# Substitutions in an antibody Fv designed against an AlpA family regulator

The target was an AlpA family transcriptional regulator from Desulfovibrionaceae.

Target sequence: MHVDAYADLEKTLPPILSRTEVPKLTGGLISAGRLANLDCEGKGPRRITLGRKVGYTRADFIAWMRSRGGQSEAEG

Starting Fv, numbered sequentially along each chain: VH: QVQLQESGPGLVKPSQTLSLTCSFSGFSLSDYSYALGWIRQPSGKGLEWLAHIEGDDTTYYNPSLKSRLTISKDTSKNQVSLKITSVTAADTAVYFCAHKDLDVLTFDYWGQGTLVTVSS VL: DIQMTQSTSSLSASVGDRVTITCRASQSINNHLNWYQQKPGKAVKLLIYYASNLESGVPSRFSGSGSGTDYTLTISSLQQEDFATYFCQQVHRQPTTFGQGTKLEIK

Modelled complex:
Amino acid sequence: MHVDAYADLEKTLPPILSRTEVPKLTGGLISAGRLANLDCEGKGPRRITLGRKVGYTRADFIAWMRSRGGQSEAEG
Amino acid sequence: QVQLQESGPGLVKPSQTLSLTCSFSGFSLSDYSYALGWIRQPSGKGLEWLAHIEGDDTTYYNPSLKSRLTISKDTSKNQVSLKITSVTAADTAVYFCAHKDLDVLTFDYWGQGTLVTVSS
Amino acid sequence: DIQMTQSTSSLSASVGDRVTITCRASQSINNHLNWYQQKPGKAVKLLIYYASNLESGVPSRFSGSGSGTDYTLTISSLQQEDFATYFCQQVHRQPTTFGQGTKLEIK
């Protein structure tokens, strides 16, 4: 089943997201701190850096959300 | 320019609730780049992280103390508070408030600390 | 929890010495390690983040290195104001934990 729950989000996200903007851009689905902890564990989206700031391309962030997200169905 | 100041009761009796307040200036906790946290140090011992709160109200607690801790913020007063219930002598420590950078995961600014003694 | 060990609790050194302070993690932390300086009666100061990056305003005589489980803080030429206690901190996995500290004293 190909359910694209993130299609509308993909249209509205900027081409590059800063980590600290993610809560506002996702309606609070993931906090900046949670994302930072996941990144440290190697479980976050592919990241980019500019100086001390951390961010993600829209494509990498959406792909990551799809890989972690699921609909309320059987979990594997 | 970031400034942090802890205030606390100084002396607390066992079984009571310890309440701490951090007053801050030079940054906004509504800015999702930062968090404010509490770290303590018993006399002659190492540092122990207790809790922190982020700009979107997400809270994190040290699991070894989680059932006893409550962190909250009041952005209108530029204050963050920590409560520790059911205190014992083991809770005697200097308590620090610290500013956390969420991009690089550092406590880059600290208050001077406030001593809390738990004693009958 | 990841335990951080600073095996040396106290070091004696003289002004001008090169000093190395070590920190070992109980598991690999992929350079997610910070160094802090603490002096009595003063706010704790961040020195190094991500194992080797110098915090703004920290003198260049401080440096950090290491990988995996083993990390070091080096002071290349010790100054009078560097006598303090130094802590490492891992930020690889919650809960964040600190080493026990290494006190650097005048010889």
């Amino acid at each position: 089943m190909h359910v694209d729950a993130y299609a509308d989000l993909e249209k509205t996200l900027p081409p590059i997201l800063s980590r600290t903007e993610v809560p506002k851009l996702t309606g609070g689905l993931i906090s900046a701190g949670r994302l930072a902890n996941l990144d440290c564990e190697g479980k976050g989206p592919r990241r980019i850096t500019l100086g001390r700031k951390v961010g993600y391309t829209r494509a990498d962030f959406i792909a990551w959300m799809r890989s972690r997200g699921g609909q309320s169905e059987a979990e594997g | 320019q970031v400034q942090l100041q802890e205030s606390g009761p100084g002396l607390v009796k066992p079984s009571q609730t310890l309440s701490l307040t951090c007053s801050f200036s030079g940054f906004s906790l509504s800015d999702y780049s930062y968090a404010l946290g509490w770290i303590r140090q018993p006399s002659g011992k190492g540092l122990e992280w207790l809790a922190h709160i982020e700009g979107d109200d997400t809270t994190y607690y040290n699991p070894s103390l989680k059932s006893r801790l409550t962190i909250s913020k009041d952005t209108s007063k530029n204050q963050v508070s920590l409560k520790i219930t059911s205190v014992t002598a083991a809770d005697t420590a200097v308590y620090f408030c610290a500013h956390k950078d969420l991009d690089v995961l550092t406590f880059d600014y600290w208050g001077q600390g406030t001593l809390v003694t738990v004693s009958s | 929890d990841i335990q951080m060990t600073q095996s040396t609790s106290s070091l004696s050194a003289s002004v001008g010495d090169r000093v190395t302070i070590t920190c070992r993690a109980s598991q690999s932390i992929n350079n997610h390690l910070n160094w802090y300086q603490q002096k009595p009666g003063k706010a704790v100061k961040l020195l190094i983040y991500y194992a080797s990056n110098l915090e703004s305003g920290v003198p260049s005589r401080f440096s950090g290195s290491g990988s995996g489980t083993d990390y070091t803080l080096t002071i290349s030429s010790l100054q009078q104001e560097d006598f303090a206690t130094y802590f490492c901190q891992q930020v690889h996995r919650q809960p964040t934990t600190f080493g026990q500290g290494t006190k650097l004293e005048i010889k």

All structures and outcomes described here were computed predictions, not measurements.

## Design 1

Three substitutions were combined: heavy glutamate 54 to tyrosine, heavy leucine 102 to valine and light glutamate 55 to arginine. The design ranked far worse than its parent, the starting Fv, which was retained. In the parent, heavy Glu54 hydrogen-bonded to the backbone of target Gly33, the heavy Leu102 backbone hydrogen-bonded to target Arg19, and light Glu55 formed a salt bridge with target Arg52. The variant could not be placed reliably on the target. Repulsion between light Arg55 and target Arg52 was a plausible cause, but the three effects were not separated.

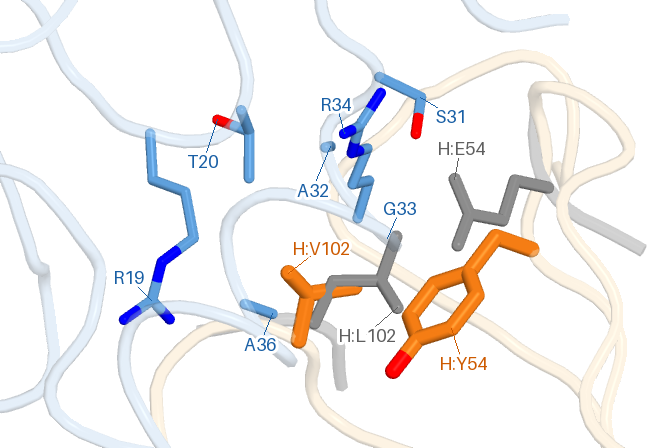
Heavy leucine 102 to valine and glutamate 54 to tyrosine, with old side chains in gray, new ones in orange, and target residues including Arg19, Ala32 and Gly33 in blue. The close-ups each come from a single predicted structure, whose polar contacts are dashed; the text goes by what most predictions agree on, which may be fewer bonds.

## Design 2

Changing light histidine 32 to aspartate gave a far lower predicted affinity, and the parent was kept. The histidine, in CDR-L1, had rested against target Cys40, whereas the variant yielded no dependable model of the complex. Burying a carboxylate is costly without suitable partners, so a negative charge may have been a poor match for this site.

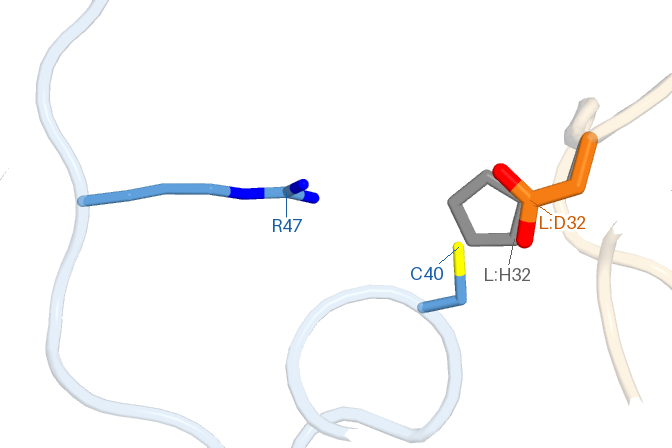
Light histidine 32 to aspartate, shown with target Cys40 and Arg47.

## Design 3

The substitution of heavy tyrosine 32 to isoleucine ranked far worse than the parent and was discarded. This CDR-H1 tyrosine had lain against Pro23 and Lys24 in a target helix, and without it the binding geometry was uncertain. Aromatic rings pack well against proline and the aliphatic part of lysine. Isoleucine, although hydrophobic, probably lacked the necessary reach and flat face.

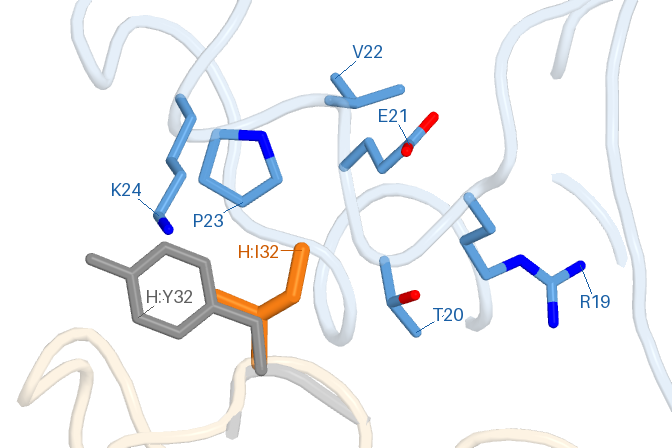
Heavy tyrosine 32 to isoleucine, superimposed on the parent's pose, with target residues Arg19 to Lys24.

## Design 4

With heavy glutamate 54 to glutamine and heavy aspartate 103 to glutamate, the Fv was predicted to bind far worse, leaving the parent in place. Heavy Asp103 in CDR-H3 had packed against target Lys53 and formed a salt bridge with it. It had also hydrogen-bonded to the target Val54 backbone and, through its own backbone, to target Arg19. No reliable arrangement emerged for the variant. An extra methylene may have displaced this network despite preserving the charge, although neutralizing heavy Glu54 could also have weakened its bond to target Gly33.

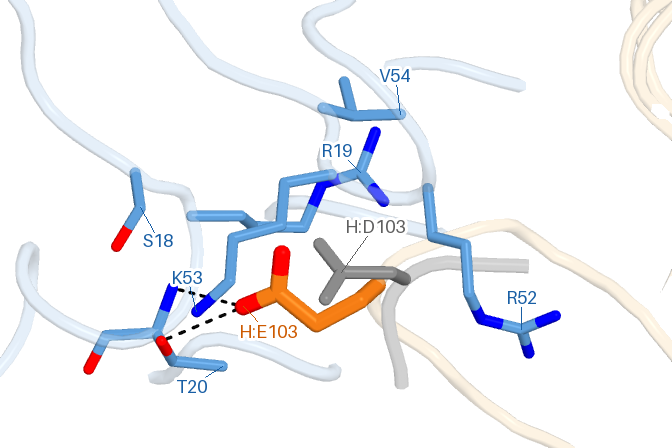
Heavy aspartate 103 to glutamate, with target residues including Arg19, Lys53 and Val54.

## Design 5

Heavy glutamate 54 to aspartate was paired with heavy tyrosine 60 to valine, both in CDR-H2. Predicted affinity fell far below the parent's, and neither was kept. Heavy Tyr60 had hydrogen-bonded to target Ser31 and the backbone of target Arg34. A valine side chain cannot form such bonds, and aspartate might have fallen short of target Gly33. The variant's placement was too uncertain to confirm either explanation.

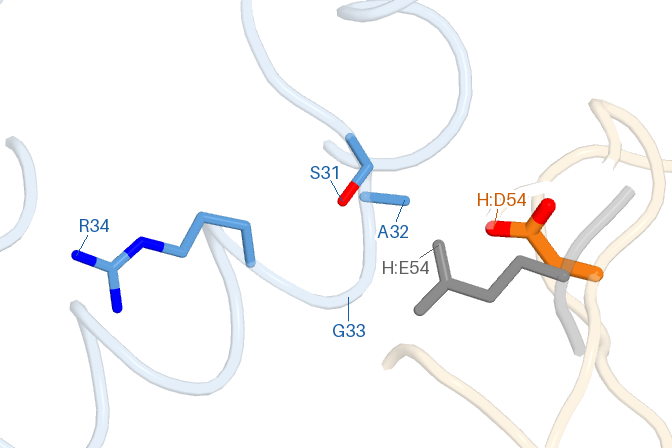
Heavy glutamate 54 to aspartate, overlaid on the parent's pose, with target residues Ser31 to Arg34.

## Design 6

The heavy chain received tyrosine 32 to serine, aspartate 103 to glutamate and leucine 105 to isoleucine. This design ranked far worse and did not replace the parent. The original residues had engaged three target patches: Pro23 and Lys24; Arg19, Lys53 and Val54; and Ala36. Loss of the ring, lengthening of the acid or altered branching could each have contributed, and no trustworthy complex was available for comparison.

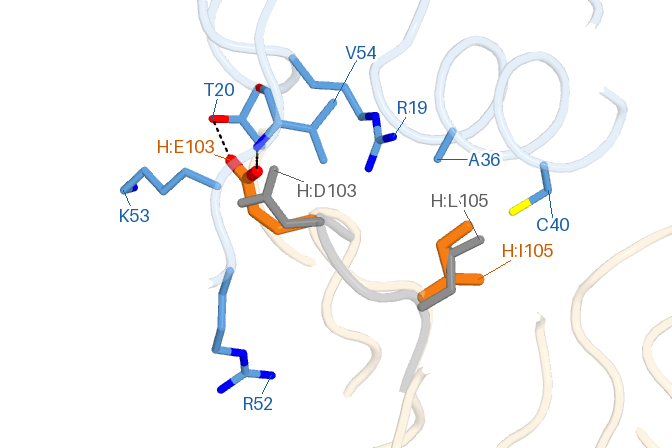
Heavy aspartate 103 to glutamate and leucine 105 to isoleucine, with target residues including Arg19, Ala36 and Lys53.

## Design 7

Heavy tyrosine 32 to asparagine, made alone, gave a design predicted to bind far worse than the parent, and it was dropped. Its position on the target was poorly defined. A short, polar amide presumably could not replace the broad surface that the ring had offered to target Pro23 and Lys24.

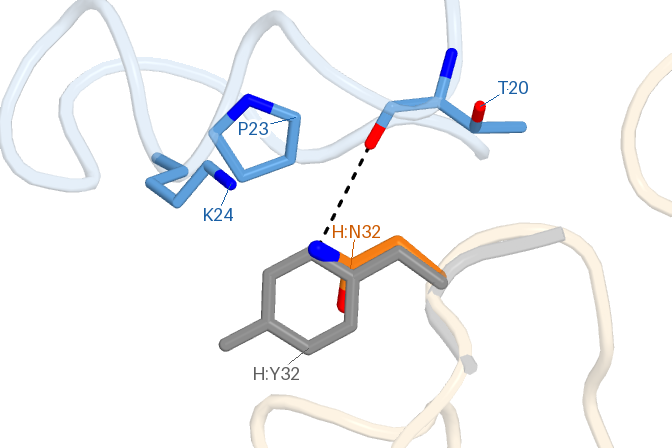
Heavy tyrosine 32 to asparagine, with target Thr20, Pro23 and Lys24.

## Design 8

Changing heavy tyrosine 32 to glutamine lowered the predicted affinity, so the parent remained. The decline was smaller than with isoleucine or asparagine, although the modelled complex was again unreliable. The longer glutamine might have recovered some packing near target Pro23 and Lys24, but no contacts could be established to support this.

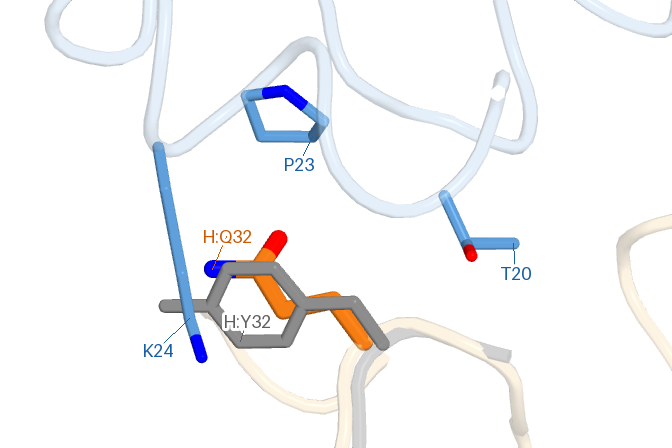
Heavy tyrosine 32 to glutamine, with target Thr20, Pro23 and Lys24.

## Design 9

Heavy tyrosine 34 to asparagine was combined with heavy valine 104 to threonine. The design ranked better and became the parent. Heavy position 34, in CDR-H1, made no consistent target contact with either side chain. In CDR-H3, heavy Thr104 packed against target Arg52 just as valine had, so the contacts did not explain the gain. Threonine keeps valine's shape while adding a hydroxyl, which may have suited the charged surroundings, but an indirect effect of heavy Asn34 was also possible.

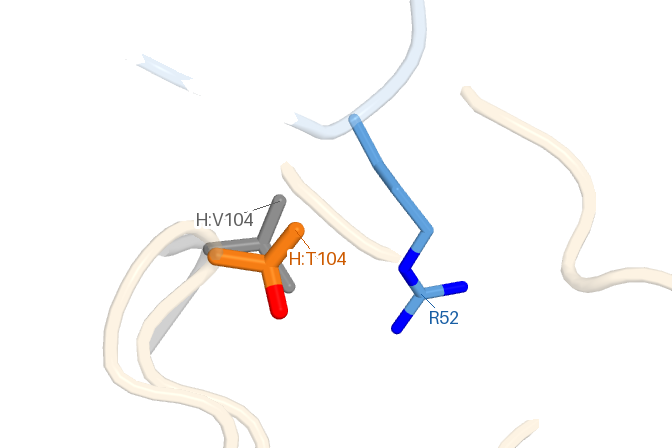
Heavy valine 104 to threonine, shown with target Arg52.

## Design 10

Together, heavy aspartate 103 to glutamate and light histidine 92 to phenylalanine gave a far lower predicted affinity than the new parent, which was retained. Light His92, in CDR-L3, only grazed target Cys40 and Glu41 in that parent, while heavy Asp103 kept its network with target Arg19, Lys53 and Val54. The variant had no well-defined binding mode. Heavy Glu103 was shared with designs 4 and 6, suggesting that the length of this acid mattered, although it was never tested alone.

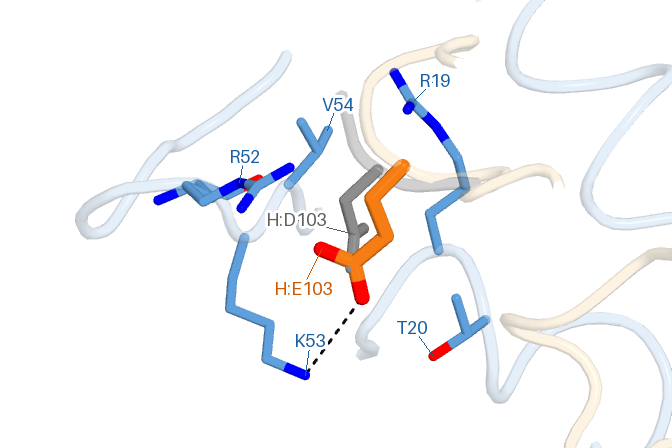
Heavy aspartate 103 to glutamate, with target Arg19, Thr20, Arg52, Lys53 and Val54.

## Design 11

The single substitution of heavy tyrosine 60 to leucine ranked far worse than the parent and was not adopted. Leucine preserved hydrophobic bulk but had no hydroxyl for hydrogen bonding to target Ser31 or the Arg34 backbone. Loss of those bonds, or of the ring that positioned the hydroxyl, probably explained why the Fv could no longer be placed with confidence.

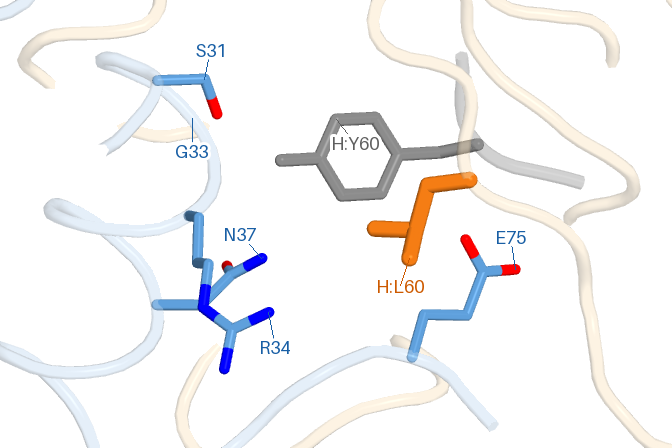
Heavy tyrosine 60 to leucine, with target residues including Ser31, Arg34 and Asn37.

## Design 12

A design carrying heavy threonine 58 to valine and heavy leucine 102 to phenylalanine was predicted to bind worse, and the parent stood. Heavy Thr58 in CDR-H2 had packed against target Ser31, whereas valine made no persistent contact. Heavy Phe102 preserved the parent's backbone hydrogen bond to target Arg19 and its packing against Ala32, and also reached Gly33. The lost contact may have outweighed the new one, or the larger ring may have crowded the target helix.

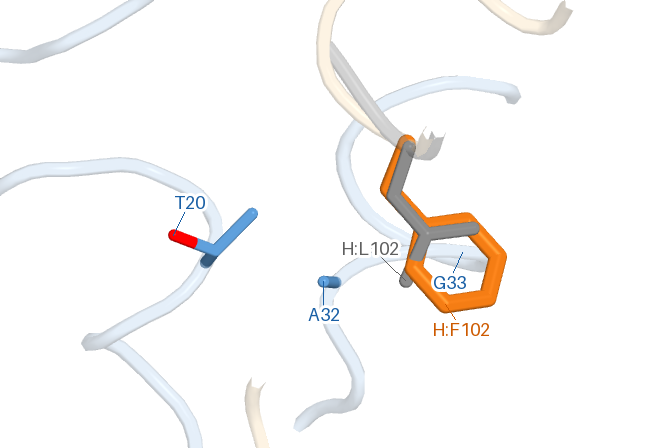
Heavy leucine 102 to phenylalanine, with target Thr20, Ala32 and Gly33.

## Design 13

Changing light histidine 32 to asparagine raised the predicted affinity, and this design became the parent. Light Asn32 still lay against target Cys40 and added a hydrogen bond to its backbone. Elsewhere, the framework residue light Tyr49 lost its packing against target Arg52. Asparagine is similar in size to the aspartate of design 2, but is neutral and can donate a hydrogen bond. This probably accounted for their opposite outcomes, although the parents differed.

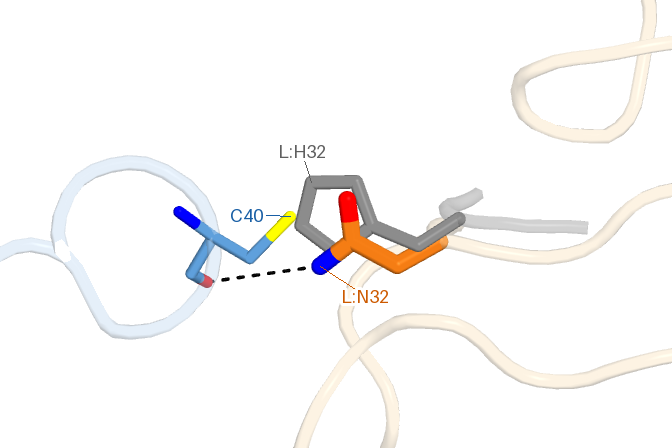
Light histidine 32 to asparagine, shown with target Cys40.

## Design 14

Three heavy-chain substitutions were made: serine 33 to alanine, lysine 100 to leucine and threonine 106 to serine. The design ranked better than the parent, and all three were carried forward. Heavy Ala33 packed against target Thr20 as serine had. Heavy position 100 still made no stable target contact, and heavy position 106 still only brushed target Arg52. Light Tyr49, however, regained its packing against that arginine. Removing a positive charge from a loop facing basic target residues may have helped, as might a subtle change in loop shape, but no substitution could be credited individually.

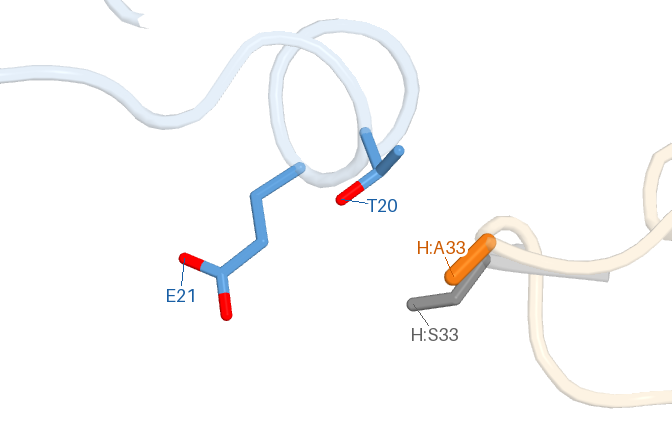
Heavy serine 33 to alanine, with target Thr20 and Glu21.

## Design 15

With heavy tyrosine 60 to aspartate, the Fv was predicted to bind far worse than the updated parent, which was kept. The geometry of the complex was unresolved. Aspartate can accept hydrogen bonds but was probably too short to reach target Ser31 and the Arg34 backbone. Taken with design 11, this suggested that neither polarity nor hydrophobicity alone could replace the tyrosine.

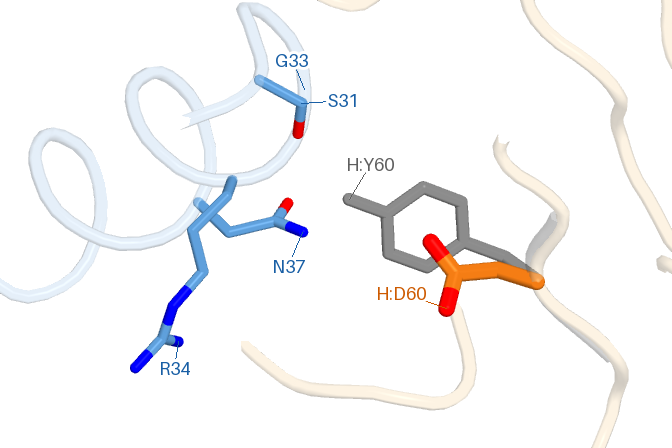
Heavy tyrosine 60 to aspartate, superimposed on the parent's pose, with target Ser31, Gly33, Arg34 and Asn37.

## Design 16

Heavy leucine 102 to tryptophan and heavy leucine 105 to tyrosine were combined with light glutamate 55 to arginine. Predicted affinity was far lower, and the parent was retained. The leucines had packed against target Ala32 and Ala36, respectively, and light Glu55 had paired with target Arg52. The variant gave no credible pose. Large rings may have been hard to accommodate against the target helix, and the charge reversal shared with design 1 may have added repulsion.

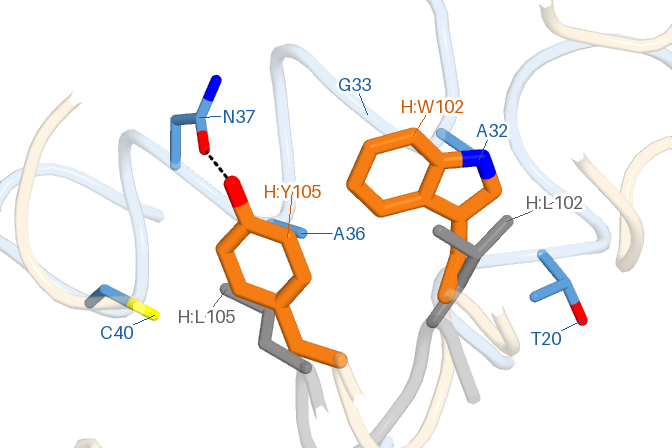
Heavy leucine 102 to tryptophan and leucine 105 to tyrosine, with target residues including Ala32, Ala36 and Cys40.

## Final design and target preferences

Design 14 was the best overall and ranked far better than the starting Fv. It carried heavy Ala33, Asn34, Leu100, Thr104 and Ser106, together with light Asn32.

Final sequence: VH: QVQLQESGPGLVKPSQTLSLTCSFSGFSLSDYANALGWIRQPSGKGLEWLAHIEGDDTTYYNPSLKSRLTISKDTSKNQVSLKITSVTAADTAVYFCAHLDLDTLSFDYWGQGTLVTVSS VL: DIQMTQSTSSLSASVGDRVTITCRASQSINNNLNWYQQKPGKAVKLLIYYASNLESGVPSRFSGSGSGTDYTLTISSLQQEDFATYFCQQVHRQPTTFGQGTKLEIK

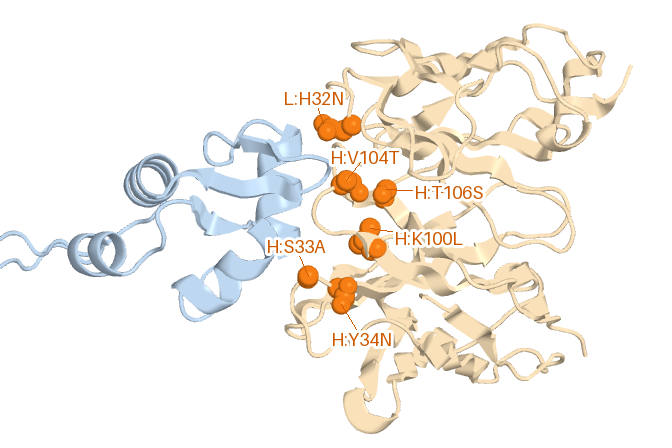
The whole final complex, with the target in pale blue, the Fv in pale orange and side chains that differ from the start as orange spheres.

The final interface was modelled with confidence. Relative to the start, it gained salt bridges from heavy Asp108 to target Arg52 and from light Arg93 to target Glu41, although neither Fv residue had been substituted. Packing of heavy position 104 against target Arg52, and of light Gln94 against target Asn37, no longer featured.

Single substitutions gave the clearest guidance. The predictions favored tyrosine at heavy 32, with its ring against target Pro23 and Lys24, and tyrosine at heavy 60, hydrogen-bonded to target Ser31 and the Arg34 backbone. At light 32 they favored a small neutral amide bonded to the target Cys40 backbone.

The favored interface also met the target's basic residues with acids: heavy Asp101, heavy Asp108 and light Glu55 at Arg52, and heavy Asp103 at Lys53. Heavy Glu54 bonded to the target Gly33 backbone, heavy Thr58 lay against target Ser31, and heavy Leu102 and Leu105 supplied aliphatic packing against target Ala32 and Ala36.

The predictions argued against nonaromatic replacements for heavy Tyr32 and Tyr60, and against aspartate at light 32. Less certainly, because these substitutions were tested only in combination, they disfavored replacing heavy Glu54, lengthening heavy Asp103, reversing the charge of light Glu55, and placing bulky aromatics at heavy 102 or 105.